# Substitutions in a minibinder against a Roseobacteraceae histidine kinase

The target is a histidine kinase from Roseobacteraceae, and the sequence used here may be a single domain of it.

Target sequence: MTKVLICEDEALVALDLQMILEDAGFDVVGSYPSVSKAMSALALMKPDLAVLDVRLADGEVFPVADQLKEMGVGIIFHSGHLVKGDITNTFPDAECCMKPVAPGTLIGALKRLQTLDPALPG

Starting minibinder, 92 residues: SLMEMIIKFLKKLLKVQDSFTPEDKEEAEKMIRKYFKKKKVRNMDDIKEVIKKFLKRLFKGEGDKDYIDYVTGRIMRRLKRIEEEAKEEEEQ

Predicted starting complex, target first:
């Protein structure tokens, strides 16, 4: 089952995202409201995909996104603003979704990232 | 029991959510147990009000009322599936 990490500081949004992902067959391995907590979690585990809000409780998510990129983890940015060109330049393989995101839009983005990294060889 | 099923589901749901302290999770369990002691919960419609009250208290009223209702609905759909699966297992 594909493991997904969430970074979102609005607790109701985080819970909704978790349920959307679980209903679609993804395994939510953790949801973190801050850069510091997300970075601590990544020291102990590796997800397959991540859904990231750009702003978290203690700053912007980019240190987390950098670490995920180094780990080869597929990234979706989940933003209340249009994704800026500097984000697209730094994370060219990342998907971007506007808040509020429709469940189908989010799941479609995750499935596109999955096809770039198939579960089995061949 | 219905009460234990709900508590188990909510604990599992909140397990991955780092925004909630162990104290928040324990308070959620206490609230549900207290509600079942004071009221006769007979069906899933009664449960919906418990869940809504739980979410309002857990998020300290910071969510939009309409958004709390939306998230409550998603939780209720999940609970109904779990109840249906439990009934099917008993009938076999």

The site centres on a target helix carrying nonpolar A11, L12, L15 and M19 alongside acidic D16, E22 and D23, and extends to a loop around S31. The binder meets it with the end of helix 1, the following loop, and helices 3 and 4. All structures and outcomes here come from computational prediction, so real binding may differ. Each design is compared with the baseline, the best design so far.

## Design 1: L13K and V71I

The L13K/V71I form of the binder is predicted to grip the target less tightly. In helix 1, K13 gains a salt bridge to target E22 but gives up leucine's packing against L15 and Q18. In helix 4, I71 meets target D16 and M19 instead of L12. Binder R78 loses its own bridge to E22, so the new charge pair may merely replace an old one. Neither substitution is kept.

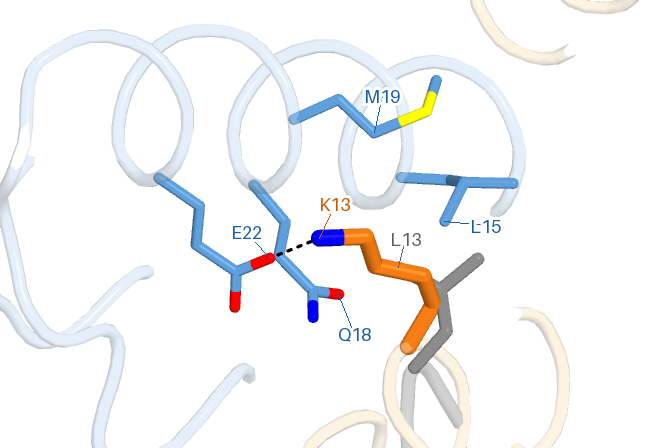
L13K near target L15, Q18, M19 and E22, with the old side chain gray, the new one orange and target residues blue. Throughout, dashed lines are the polar contacts of just the one model drawn; the discussion ignores those that don't recur across predictions.

## Design 2: Q17D

The Q17D variant is expected to bind less tightly than the baseline. Binder Q17, in the loop after helix 1, hydrogen-bonds to target Q18, S31 and the A14 backbone. Aspartate only grazes this region, probably because it is shorter and lacks the amide's hydrogen-bond donor. Q17 stays.

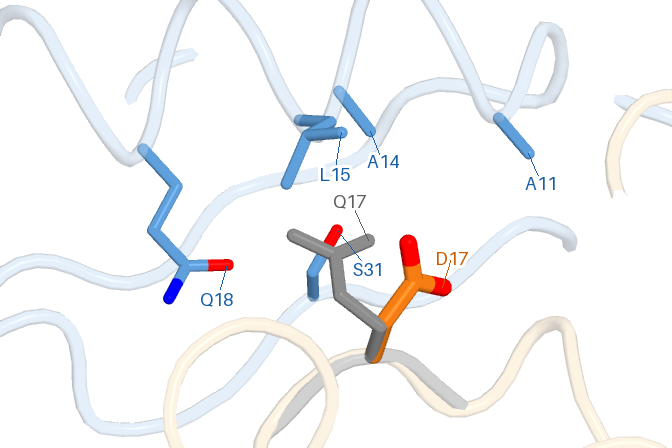
Q17D beside target A14, L15, Q18 and S31.

## Design 3: S19N and G63Y

Together, S19N and G63Y help predicted binding. Both original loop residues hardly reach the target. N19 now hydrogen-bonds to the target E8 backbone and rests against A11 and P33, while Y63 lies on target L12 and hydrogen-bonds to the A11 and L12 backbone. Longer side chains plausibly close gaps here, although their shares cannot be separated. This becomes the baseline.

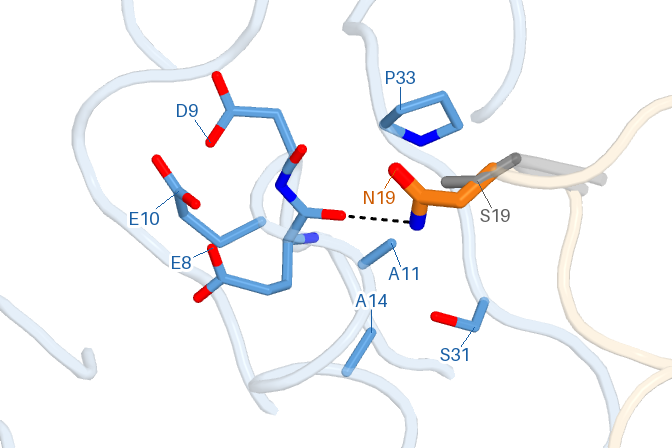
S19N with nearby target residues, including E8, A11 and P33.

## Design 4: D18E

D18E keeps predicted affinity about unchanged. This loop position loses its salt bridge to target K37 and makes a backbone hydrogen bond to it instead. Its main-chain pairing with target S31 and its contact with Y32 persist, which may explain the tolerance. The baseline stays.

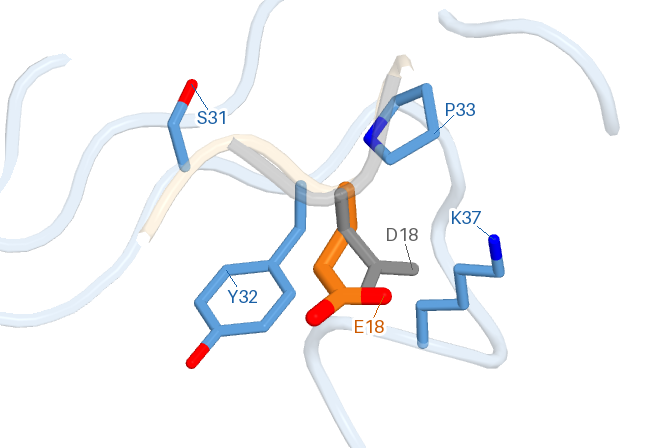
D18E beside target S31, Y32, P33 and K37.

## Design 5: L14M and I75V

Placed in the baseline, L14M and I75V leave modelled binding about where it was. Binder L14, in helix 1, only brushes target L15, and methionine there finds no lasting contact. In helix 4, the smaller V75 still reaches target M19, so little seems to be lost. Neither is carried forward.

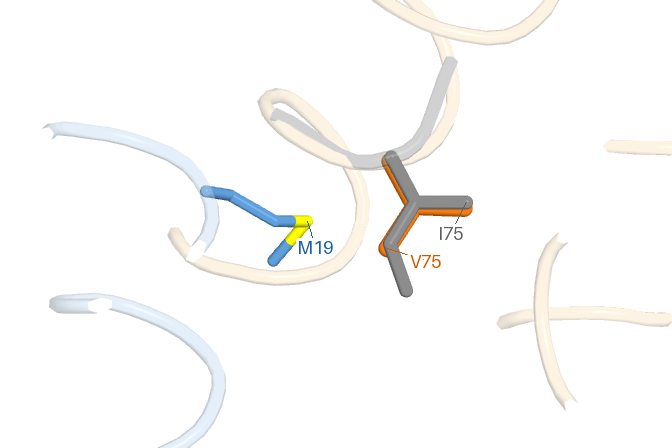
I75V next to target M19.

## Design 6: D18E, E26K and I32L

With D18E, E26K and I32L, the binder is predicted to grip more tightly. E18 again trades the salt bridge with target K37 for a backbone hydrogen bond. Binder positions 26 and 32, in helix 2, have no stable target contact before or after.

Since D18E alone is neutral, the gain seems to need at least one helix 2 substitution, but the contacts do not explain it. All three enter the baseline.

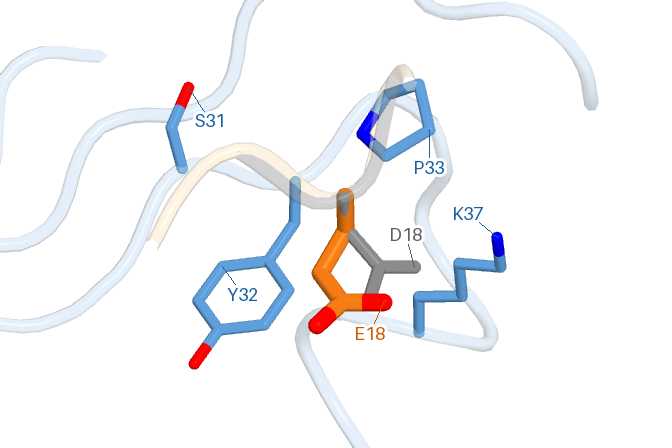
D18E with target S31, Y32, P33 and K37 around it.

## Design 7: R74Y

The R74Y variant is computed to bind far less tightly than the baseline. Binder R74, in helix 4, forms a salt bridge with target D16 while lying along M19 and I20. Tyrosine keeps those nonpolar contacts and reaches target D23, but offers neither acid a positive charge. The missing bridge is the likely cost, and R74 stays.

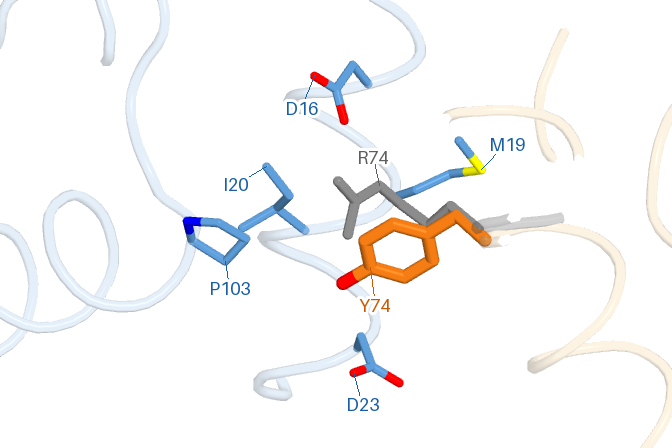
R74Y among target D16, M19, I20 and D23.

## Design 8: T21S

T21S neither helps nor hurts predicted binding. Neither threonine nor serine at this binder loop position holds a contact with the target, so the lost methyl group presumably matters little. T21 stays.

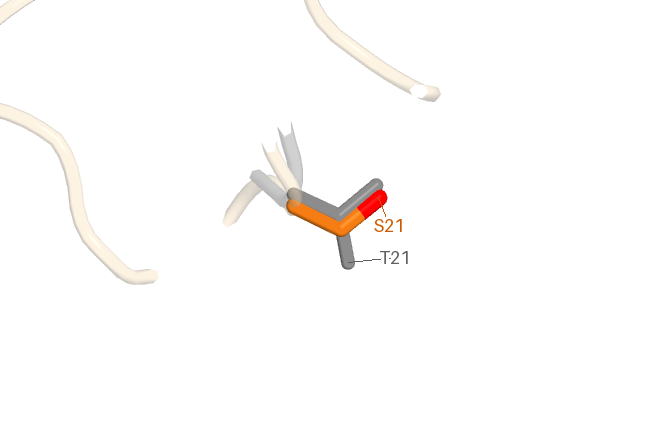
T21S, with no target residue close enough to draw.

## Design 9: F20A and Y63E

F20A with Y63E lowers expected affinity. Both loop positions let go of the target: F20 had rested on A11, and Y63 had covered L12 and hydrogen-bonded to the backbone there. Alanine probably lacks the reach, and glutamate seems ill suited to a nonpolar patch. Either could account for the decline, and both are discarded.

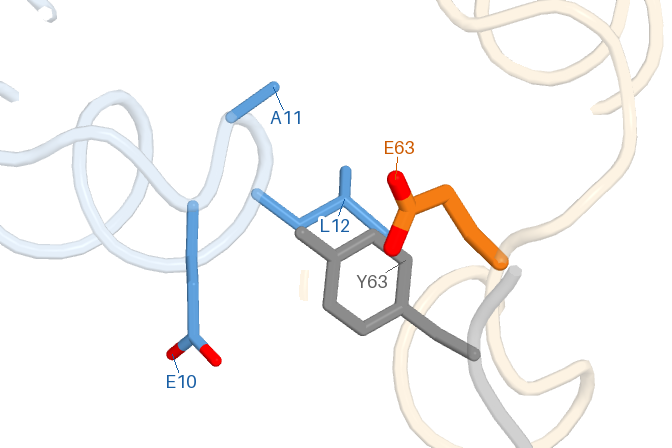
Y63E near target E10, A11 and L12.

## Design 10: R78S

In the baseline, R78S leaves computed binding essentially where it was. This helix 4 arginine forms a salt bridge with target D23, whereas serine only skims M19. Binder R81 also pairs with D23, which may make the lost bridge dispensable. R78 is retained.

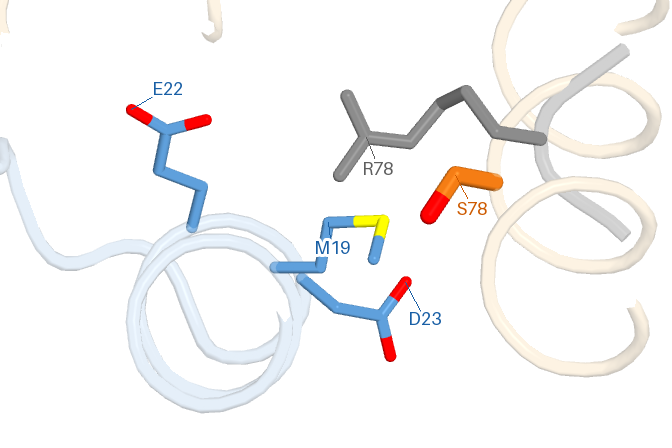
R78S facing target M19, E22 and D23.

## Design 11: L13I, E18F and R74N

The L13I/E18F/R74N form has a weaker predicted grip. Binder I13 loses leucine's packing against target L15 and Q18, while F18 preserves the backbone hydrogen bonds to S31 and K37. The short, neutral N74 gives up the salt bridge to target D16 and scarcely reaches M19. That loss echoes R74Y, though this design isolates no single cause. None is kept.

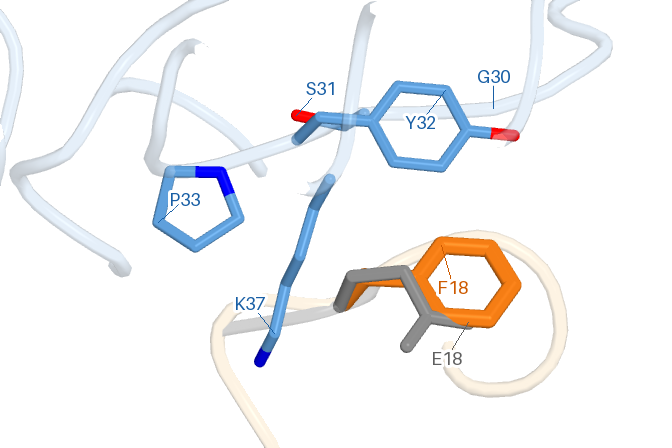
E18F alongside target S31, Y32, P33 and K37.

## Design 12: V71L and R78Y

The V71L/R78Y variant is expected to bind far less tightly than the baseline. L71 touches target L12 and D16 as valine does, and Y78 loses the salt bridge to D23. Elsewhere, binder Y63 loses its hydrogen bond to the target L12 backbone, and R74 its packing against D16.

R78S removes the same bridge without penalty, so added bulk at one or both positions is a likelier cause. The baseline stays.

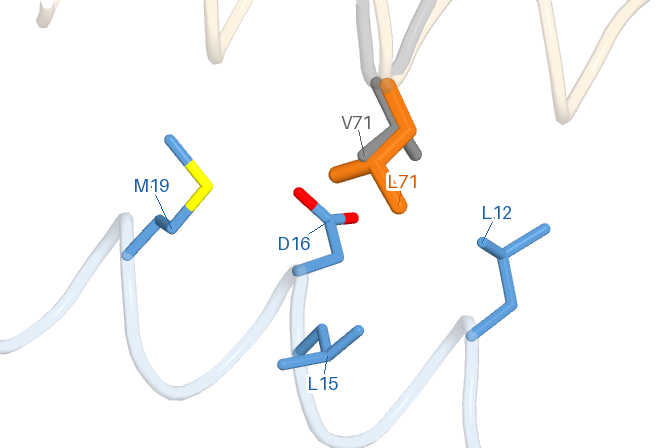
V71L near target L12, L15, D16 and M19.

## Design 13: Y67F

Y67F neither helps nor hurts modelled binding. At this helix 4 position, phenylalanine sits against target L12 and V13 just as tyrosine does. The tyrosine hydroxyl makes no hydrogen bond to the target in the current baseline, which probably makes it expendable. The substitution is not adopted.

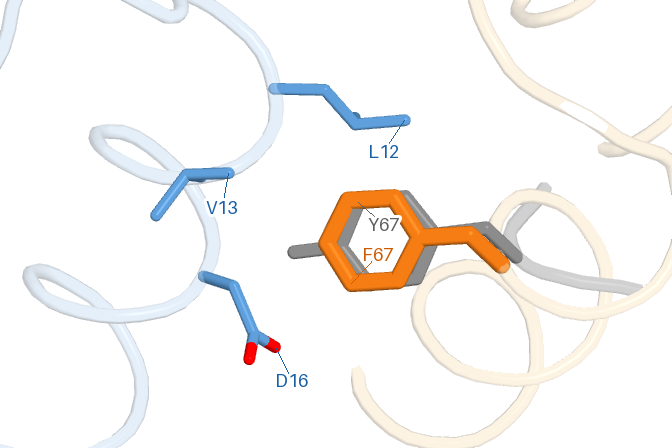
Y67F beside target L12, V13 and D16.

## Design 14: Y67K

Y67K raises predicted affinity. Lysine gives up the ring's packing against target L12 and V13, keeping only a glancing contact with L12. Meanwhile, binder Y70 settles against target D16 and hydrogen-bonds to it, as V71 loses its contact with that residue.

Positive charge may suit this acidic surface, but K67 forms no salt bridge, so the explanation is tentative. Y67K joins the baseline.

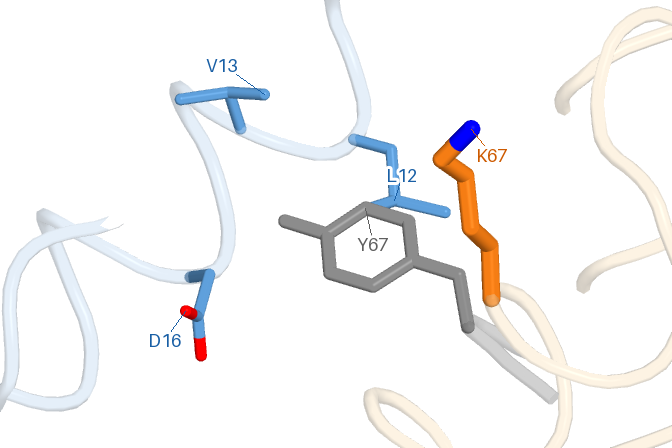
Y67K beside target L12, V13 and D16.

## Design 15: Q17E

Placed in the baseline, Q17E shifts predicted binding unfavorably. Glutamate has glutamine's reach and keeps its contacts with target A14 and L15 and its hydrogen bond to S31. However, the hydrogen bonds to target Q18 and the A14 backbone disappear. Together with Q17D, this suggests that the amide's donor group matters and length alone is insufficient. Q17 stays.

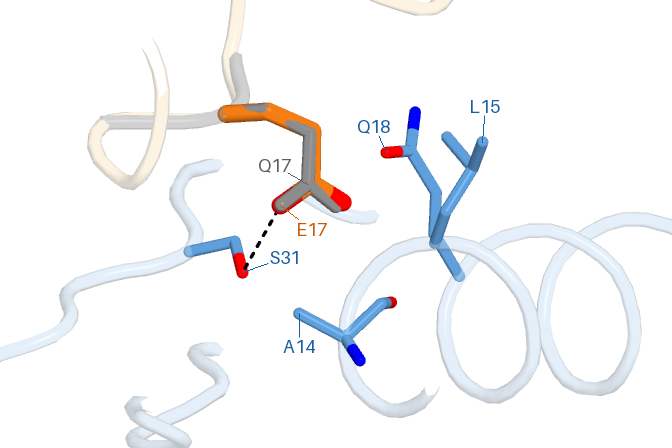
Q17E among target A14, L15, Q18 and S31.

## Design 16: V71Q

The V71Q form is modelled to grip the target less tightly. Glutamine contacts target L15 instead of L12, and nearby binder R74 loses its packing against D16 and I20. A longer, polar side chain may fit poorly here and unsettle its neighbour. The designs containing V71I and V71L also disturb R74, though each has another substitution. V71 stays.

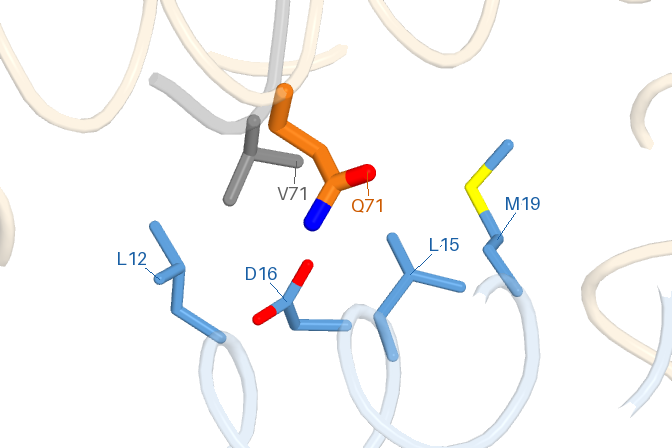
V71Q near target L12, L15, D16 and M19.

## The final design

Design 14 is the best overall, with predicted binding far better than the start. It carries D18E, S19N, E26K, I32L, G63Y and Y67K, and its interface is predicted with confidence.

Final sequence: SLMEMIIKFLKKLLKVQENFTPEDKKEAEKMLRKYFKKKKVRNMDDIKEVIKKFLKRLFKGEYDKDKIDYVTGRIMRRLKRIEEEAKEEEEQ

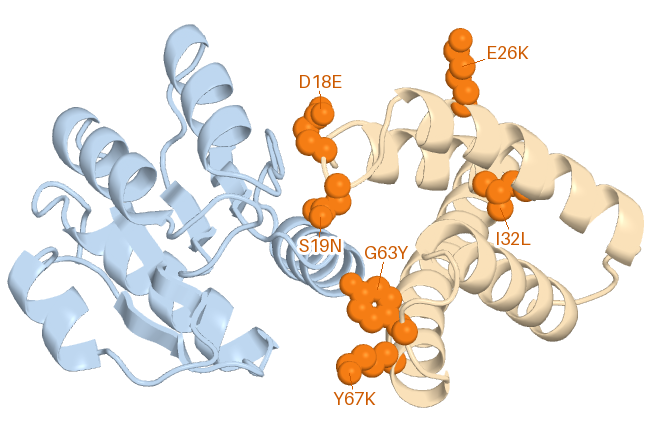
The final complex, with the target pale blue, the binder pale orange and side chains that differ from the start as orange spheres.

## What this target wants from a binder

The predictions most clearly favor glutamine at binder position 17, hydrogen-bonding to target A14, Q18 and S31, and arginine at 74, pairing with target D16 while lying across M19 and I20. They also favor compact, nonpolar valine at 71 against target L12, and lysine over an aromatic ring at 67.

Support for other positions comes from combined substitutions. These favor leucine at binder position 13 against target L15, Q18 and M19, asparagine at 19 reaching the target E8 backbone, and phenylalanine at 20 with tyrosine at 63 covering target A11 and L12. Binder position 18 pairs with target S31 through its backbone with every side chain tried, and E18 improves predicted binding only in the design that adds K26 and L32. Smaller side chains appear tolerated at binder positions 21, 75 and 78.

The predictions disfavor an acid at binder position 17, a neutral replacement at 74 and a longer polar residue at 71. With less certainty about individual causes, they also argue against replacing L13, adding bulk at 71 together with a ring at 78, and stripping the aromatic side chains from 20 and 63.